The target is the DUF866-domain-containing protein of Wallemia mellicola.

Target sequence: MVKLDLQVLIEGENVSNVQPADFNDHQFWLQIKCTMCHEVHPKTIAIIPSEEDQLPNTKEGNTANLVFKCSFCGKSAHAKVENKGASAVNVEDIENHSYKSWLVLECRNLEPIGFEARDDNYICTSSLSDTKFEDVTLDGEWSDYDEKSGESVAIEGYKFRFVKVK

Starting minibinder: SEFTRLMKAEGSPIIDILLEMFLNYHRAARMLRSKKYYRKAMRILVKMLYRARAEEAKEIIIKTIGEVNESIKKLQ

In silico complex, binder last:
Amino acid sequence: MVKLDLQVLIEGENVSNVQPADFNDHQFWLQIKCTMCHEVHPKTIAIIPSEEDQLPNTKEGNTANLVFKCSFCGKSAHAKVENKGASAVNVEDIENHSYKSWLVLECRNLEPIGFEARDDNYICTSSLSDTKFEDVTLDGEWSDYDEKSGESVAIEGYKFRFVKVK
Amino acid sequence: SEFTRLMKAEGSPIIDILLEMFLNYHRAARMLRSKKYYRKAMRILVKMLYRARAEEAKEIIIKTIGEVNESIKKLQ
Repeated sequence: MVKLDLQVLIEGENVSNVQPADFNDHQFWLQIKCTMCHEVHPKTIAIIPSEEDQLPNTKEGNTANLVFKCSFCGKSAHAKVENKGASAVNVEDIENHSYKSWLVLECRNLEPIGFEARDDNYICTSSLSDTKFEDVTLDGEWSDYDEKSGESVAIEGYKFRFVKVK
Repeated sequence: SEFTRLMKAEGSPIIDILLEMFLNYHRAARMLRSKKYYRKAMRILVKMLYRARAEEAKEIIIKTIGEVNESIKKLQ
């Protein structure tokens, strides 16, 4: 079993507190590789922290957030969410180009290798005021006007990485 | 439209270019019912706001930003 940390870096102007609006119901779209045959699963798969399935042929209550069988070699694989929430990407992190931890997965027979921020269910705030923004997208460019500060806010894009953790 | 008239009244070649870009993205967004093109239109509005000098121009840009945000919400 291996723990992998999905970390995200945000590029933007005048934004802070960038994170999923509701971590537990958020769809994390991941590209998955089988560690037994090394084939990449042909479709991205959503992992949702609040949704679990029973592990096959195990005691009731042995669950994971993703349970699947490799379409190439037939090996069973699973992943379990280990964290309780994403670390918000704040203005200091954006200015320092720092990665922040969003999702920690304990993986068996699979490795996440890609991430897509598909939906518009992120949030952020203005770093210049307390103005909150909902329905934020990271897929492409996002911008708005902060009436309190009289300045615009923008997210230009994101980067991601997977880091092995203990 | 009043928006177009106020933007042209700025007398800025850069605003004239941005206006054309906005109108094209906004039309595409409406015709395709596309959040992506609405967001592109929004980014152009923000650029126009930074360059506008007249208070009336700034006010109508801010109002239009609000209208684009409402249009995005209606696609959900």

All structures and outcomes here come from comparing computed predictions, and none is measured.

## Candidate 1

Problem: Arg43Lys shortens a positive side chain in the binder's helix 3. The starting design has no reliable placement on the target, so its contacts are unknown. Is the variant predicted to bind more tightly or more loosely?

Solution: More loosely. Keeping the charge is apparently not enough, and Arg43 stays.

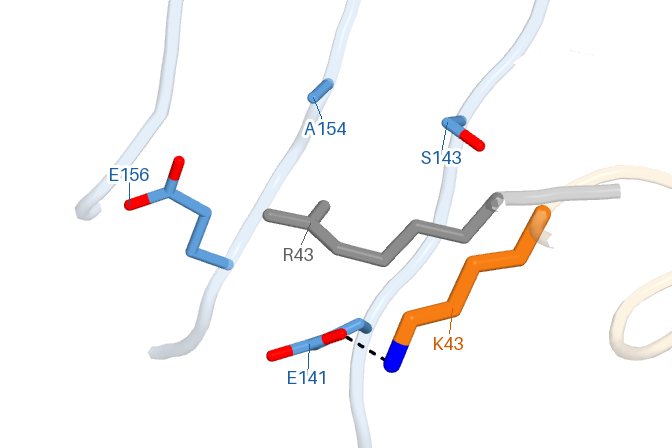
Arg43Lys, with the old side chain in gray, the new one in orange, and target Glu141, Ser143, Ala154 and Glu156 in blue. Only one of the repeated predictions is pictured each time, with dashes for its possible hydrogen bonds; the text follows the consensus of the predictions, so the two can differ.

## Candidate 2

Problem: Asn69Ser, which puts a smaller polar residue in helix 4, would impair predicted recognition of the target. True?

Solution: True. Neither version docks clearly enough to show why, and Asn69 stays.

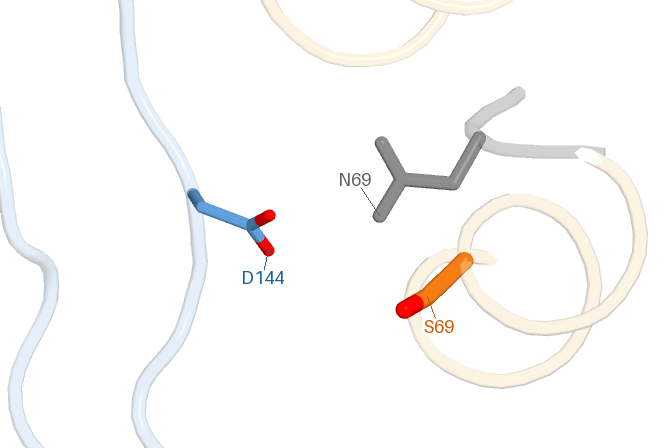
Asn69Ser, shown with target Asp144.

## Candidate 3

Problem: Met42His replaces a flexible, nonpolar side chain in helix 3 with a polar ring. What is the verdict?

Solution: Detrimental in the prediction. No dependable contacts explain the loss, and the change is dropped.

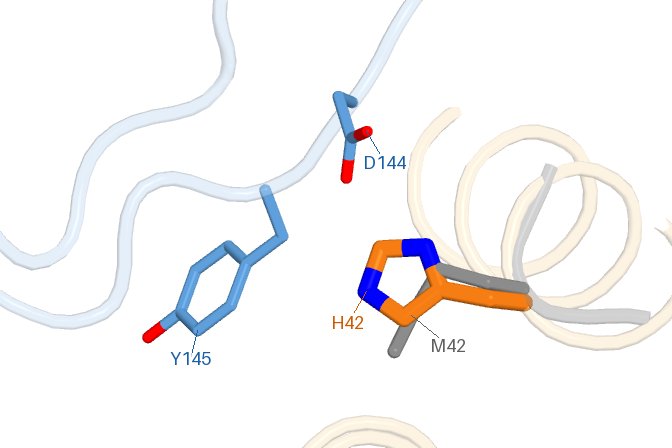
Met42His with target Asp144 and Tyr145, the old binder overlaid on the new pose.

## Candidate 4

Problem: Asn69Ile trades an amide in helix 4 for a branched hydrocarbon. Relative to the best design so far, is modelled binding tighter or looser?

Solution: Looser. The amide may matter, since serine also falls short, but the binder's placement remains uncertain.

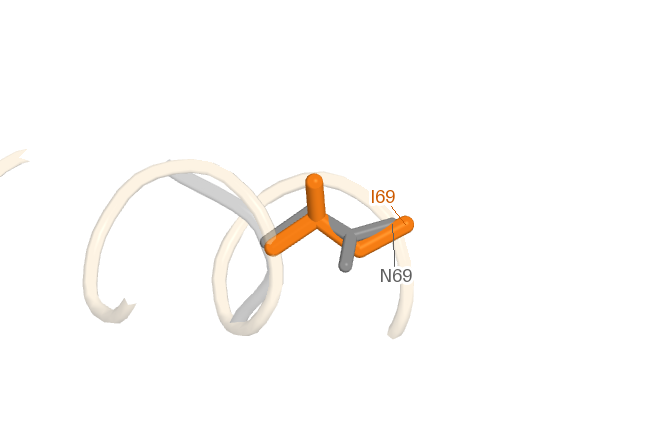
Asn69Ile, with the old binder overlaid on the new pose and no target residue near enough to draw.

## Candidate 5

Problem: Arg39His, which puts a shorter, mostly neutral side chain in helix 3, would impair recognition. True?

Solution: True, recognition is predicted to suffer. Lost charge or reach could be responsible, though no trustworthy pose confirms this.

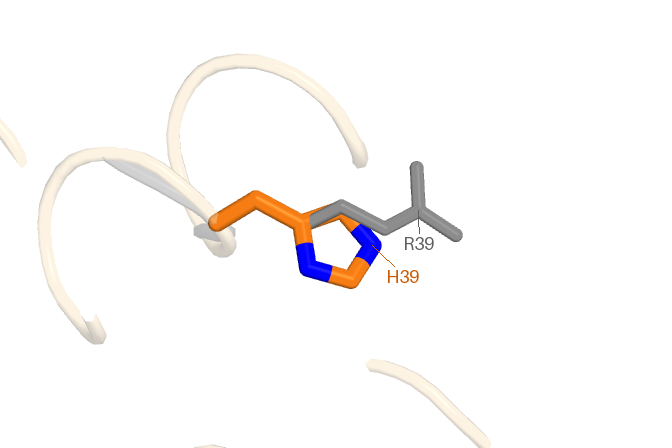
Arg39His, with the old binder superimposed on the new pose and no target residue within drawing range.

## Candidate 6

Problem: Arg43Met removes a charge from helix 3 but keeps a long side chain. What is the verdict?

Solution: Neutral, as computed. The docking is still unresolved, and the starting sequence remains the best design so far.

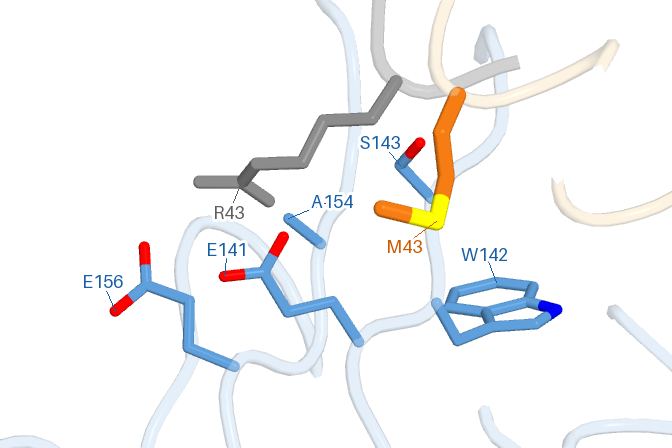
Arg43Met, shown with target Glu141, Trp142, Ser143, Ala154 and Glu156.

## Candidate 7

Problem: Leu49Tyr exchanges an aliphatic side chain in helix 3 for a larger aromatic one. Is binding expected to tighten or loosen?

Solution: To loosen. The ring may fit less well, but the geometry is too uncertain to tell. Leu49 stays.

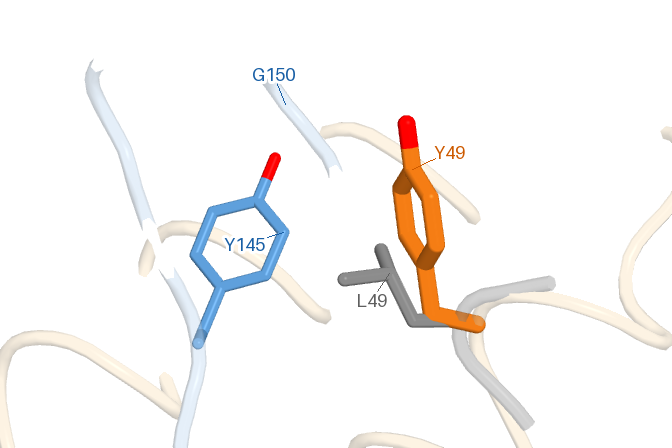
Leu49Tyr, shown with target Tyr145 and Gly150.

## Candidate 8

Problem: Arg39Pro, which swaps a long, charged residue in helix 3 for a small cyclic one, would impair recognition. True?

Solution: True, according to the prediction. No contacts can be assigned, but proline gives up arginine's charge, as histidine largely does, and may also distort the helix.

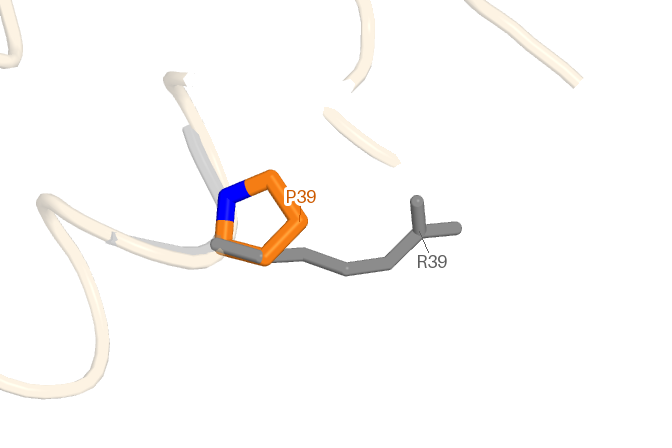
Arg39Pro, with the old binder overlaid on the new pose and no target residue close enough to show.

## Candidate 9

Problem: Asn69Thr places a branched, hydroxyl-bearing side chain in helix 4. What is the verdict?

Solution: Detrimental to predicted binding. Serine, isoleucine and threonine all trail asparagine, suggesting a preference for its amide, although the poses are unreliable.

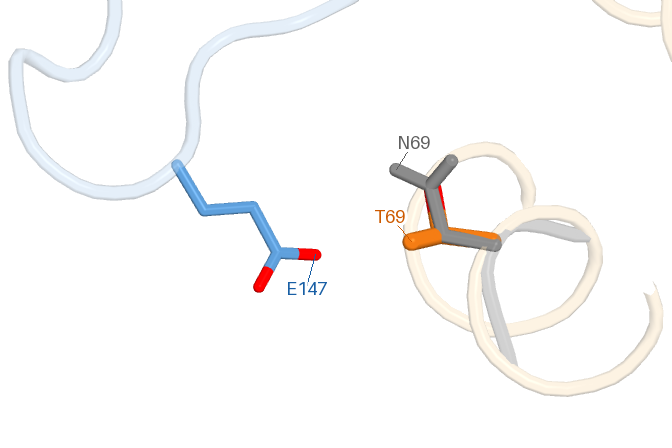
Asn69Thr with target Glu147, the old binder superimposed on the new pose.

## Candidate 10

Problem: Gln76Arg adds a positive charge in the loop that ends the binder. Is predicted binding tighter or looser?

Solution: Neither; computed affinity roughly matches that of the best design so far. There is no firm pose to interpret, and Gln76 stays.

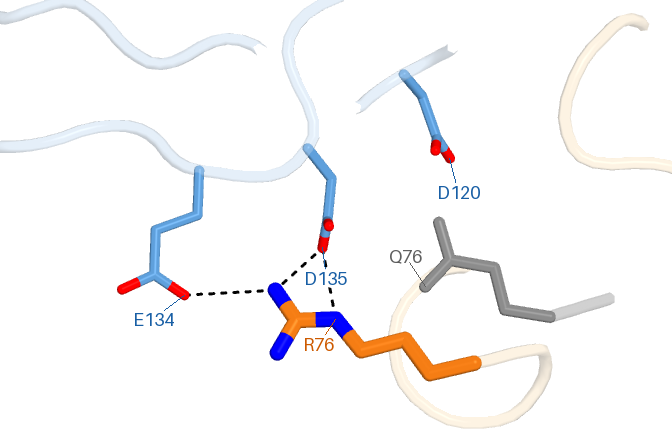
Gln76Arg, shown with target Asp120, Glu134 and Asp135.

## Candidate 11

Problem: Ile62Lys, which turns a hydrophobic position in helix 4 into a charged one, would impair recognition. True?

Solution: True, modelled recognition is impaired. The position may need a nonpolar side chain, though its partners cannot be identified here. The starting design still leads.

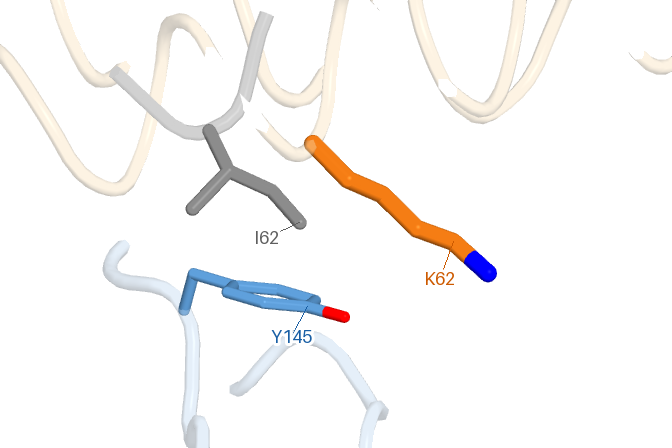
Ile62Lys, shown with target Tyr145.

## Candidate 12

Problem: Tyr50Lys replaces an aromatic residue in helix 3, whose contacts are unknown, with a flexible, positive one. What is the verdict?

Solution: Beneficial in the prediction, and the change is carried forward. The binder now takes a defined position, with its Lys50 forming a salt bridge to target Glu13. Pairing with this acidic strand residue probably helps anchor the helix.

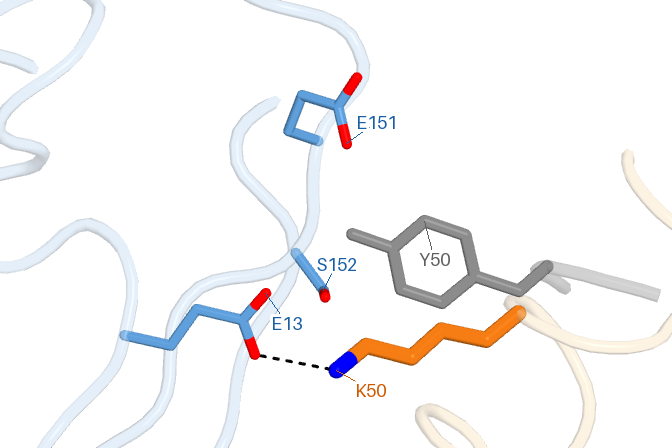
Tyr50Lys, shown with target Glu13, Glu151 and Ser152.

## Candidate 13

Problem: Arg43Val puts a small, nonpolar residue in helix 3. In the best design so far, Arg43 lies against target Glu141 and forms a salt bridge with it. Is the variant predicted to bind more tightly or more loosely?

Solution: Far more tightly, and the change is kept alongside Tyr50Lys. Binder Val43 gives up the salt bridge but rests against both Glu141 and Trp142 of the target. Close packing by a compact side chain seems to be worth more here than the charge pair. This would fit the lack of gain from the longer lysine and methionine, though both were tried in the starting design.

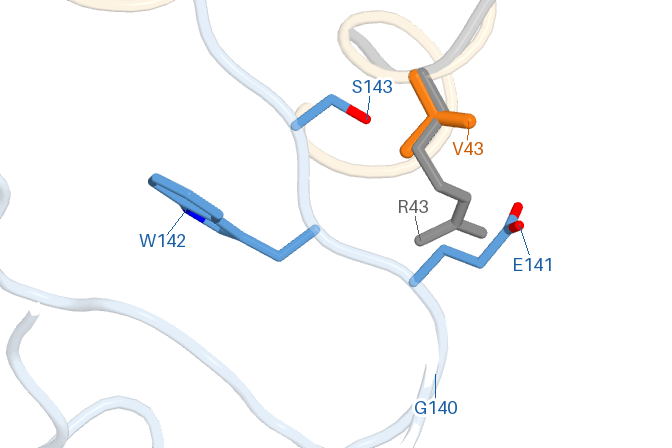
Arg43Val, shown with target Gly140, Glu141, Trp142 and Ser143.

## Candidate 14

Problem: Val43His puts a polar ring where the binder's valine meets target Glu141 and Trp142. This would impair recognition. True?

Solution: True, and the predicted loss is large. Binder His43 still touches target Glu141 and gains a hydrogen bond to Ser143, but loses contact with Trp142. The new bond apparently cannot replace nonpolar packing against the tryptophan. Val43 stays.

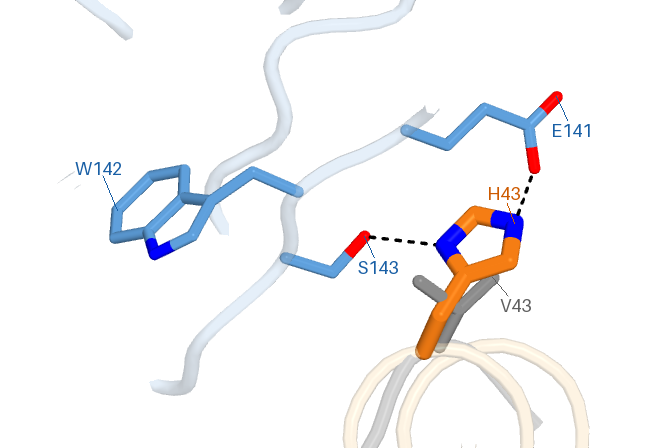
Val43His, shown with target Glu141, Trp142 and Ser143.

## Candidate 15

Problem: Met42Arg adds a positive charge to helix 3, where methionine only grazes target Ser143 and Asp144. What is the verdict?

Solution: Strongly beneficial, as computed, and the change is carried forward. Binder Arg42 lies against target Asp144, forms a salt bridge with it, and hydrogen-bonds to the backbone of target Ser143. Arginine's reach and charge probably suit this strand, and histidine, which fared worse than methionine in the starting design, offers little of either.

Elsewhere, binder Lys47 gains a salt bridge to target Glu141, while binder Arg39 loses a hydrogen bond to the backbone of target Asp135. The benefit may therefore not be purely local.

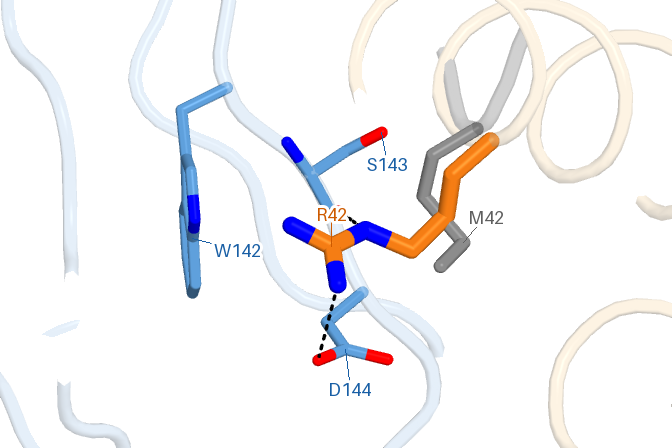
Met42Arg, shown with target Trp142, Ser143 and Asp144.

## Candidate 16

Problem: Ile62Gly removes a helix 4 side chain that rests against target Tyr145. Relative to the best design so far, is modelled binding tighter or looser?

Solution: Much looser. Binder Gly62 hardly reaches the tyrosine. Lost hydrophobic packing is the likely cause, consistent with the result for lysine, and glycine may also destabilize the helix. Ile62 stays.

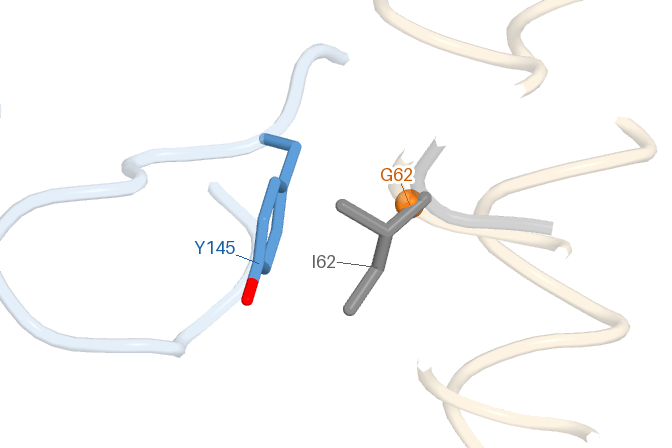
Ile62Gly, shown with target Tyr145.

## Candidate 17

Problem: Lys50His, which replaces the helix 3 residue salt-bridged to target Glu13, would impair recognition. True?

Solution: Not true; predicted recognition stays about level. Binder His50 hydrogen-bonds to target Ser152 instead, so one polar contact seems to compensate for the other. With no clear gain, Lys50 is retained.

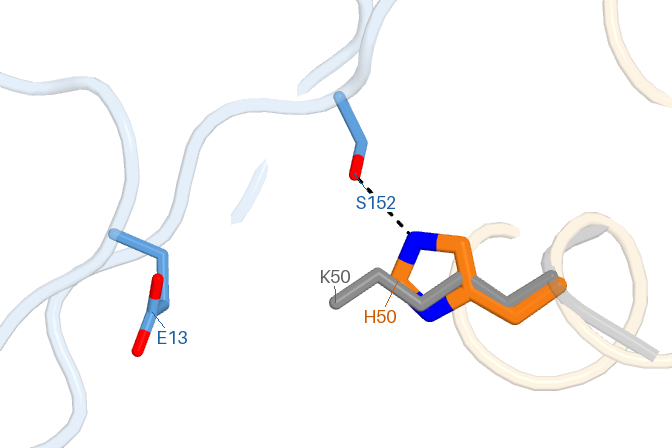
Lys50His, shown with target Glu13 and Ser152.

## The best design and what the predictions favor

The best design overall is candidate 15, which carries Met42Arg/Arg43Val/Tyr50Lys. It ranks far above the start, and its interface is predicted with confidence.

Final sequence: SEFTRLMKAEGSPIIDILLEMFLNYHRAARMLRSKKYYRKARVILVKMLKRARAEEAKEIIIKTIGEVNESIKKLQ

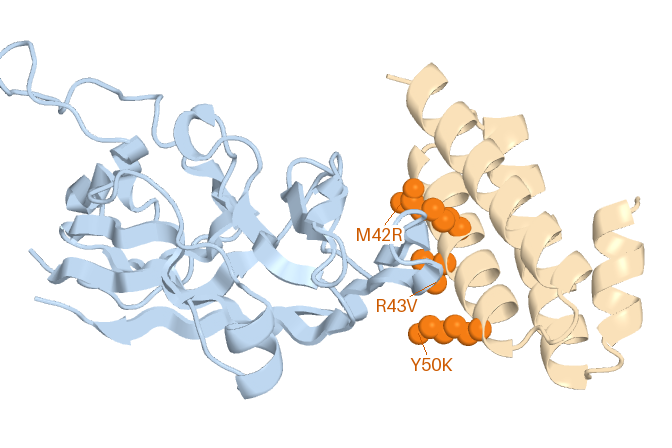
The final complex, with the target in pale blue, the binder in pale orange, and side chains that differ from the start as orange spheres.

The predictions favor a binder whose helix 3 meets the target's acidic residues with long, positive side chains. Binder Lys35 and Arg39 pair with target Asp120, Arg42 with target Asp144, Lys47 with target Glu141, and Lys50 with target Glu13. Histidine serves about as well at position 50.

They also favor aliphatic side chains against the target's strand from Trp142 to Tyr145. Binder Val43 meets target Trp142, Val46 covers target Ser143 and Asp144, and Leu49, Ile62 and Ile65 gather around target Tyr145. Binder Asn69 and Gln76 add hydrogen bonds to target Asp144 and Asp135, respectively. The roles of binder positions 35, 46, 47 and 65 rest on modelled contacts alone, since no candidate varies them.

In the binder, the predictions argue against histidine or a long, charged residue at 43, glycine or lysine at 62, methionine at 42 and tyrosine at 50. With less structural support, they also disfavor histidine or proline at 39, histidine at 42, tyrosine at 49, and serine, threonine or isoleucine at 69. Positive charge is favored only in the right place: position 42 does best with arginine, while its neighbor 43 does best with a compact, nonpolar valine.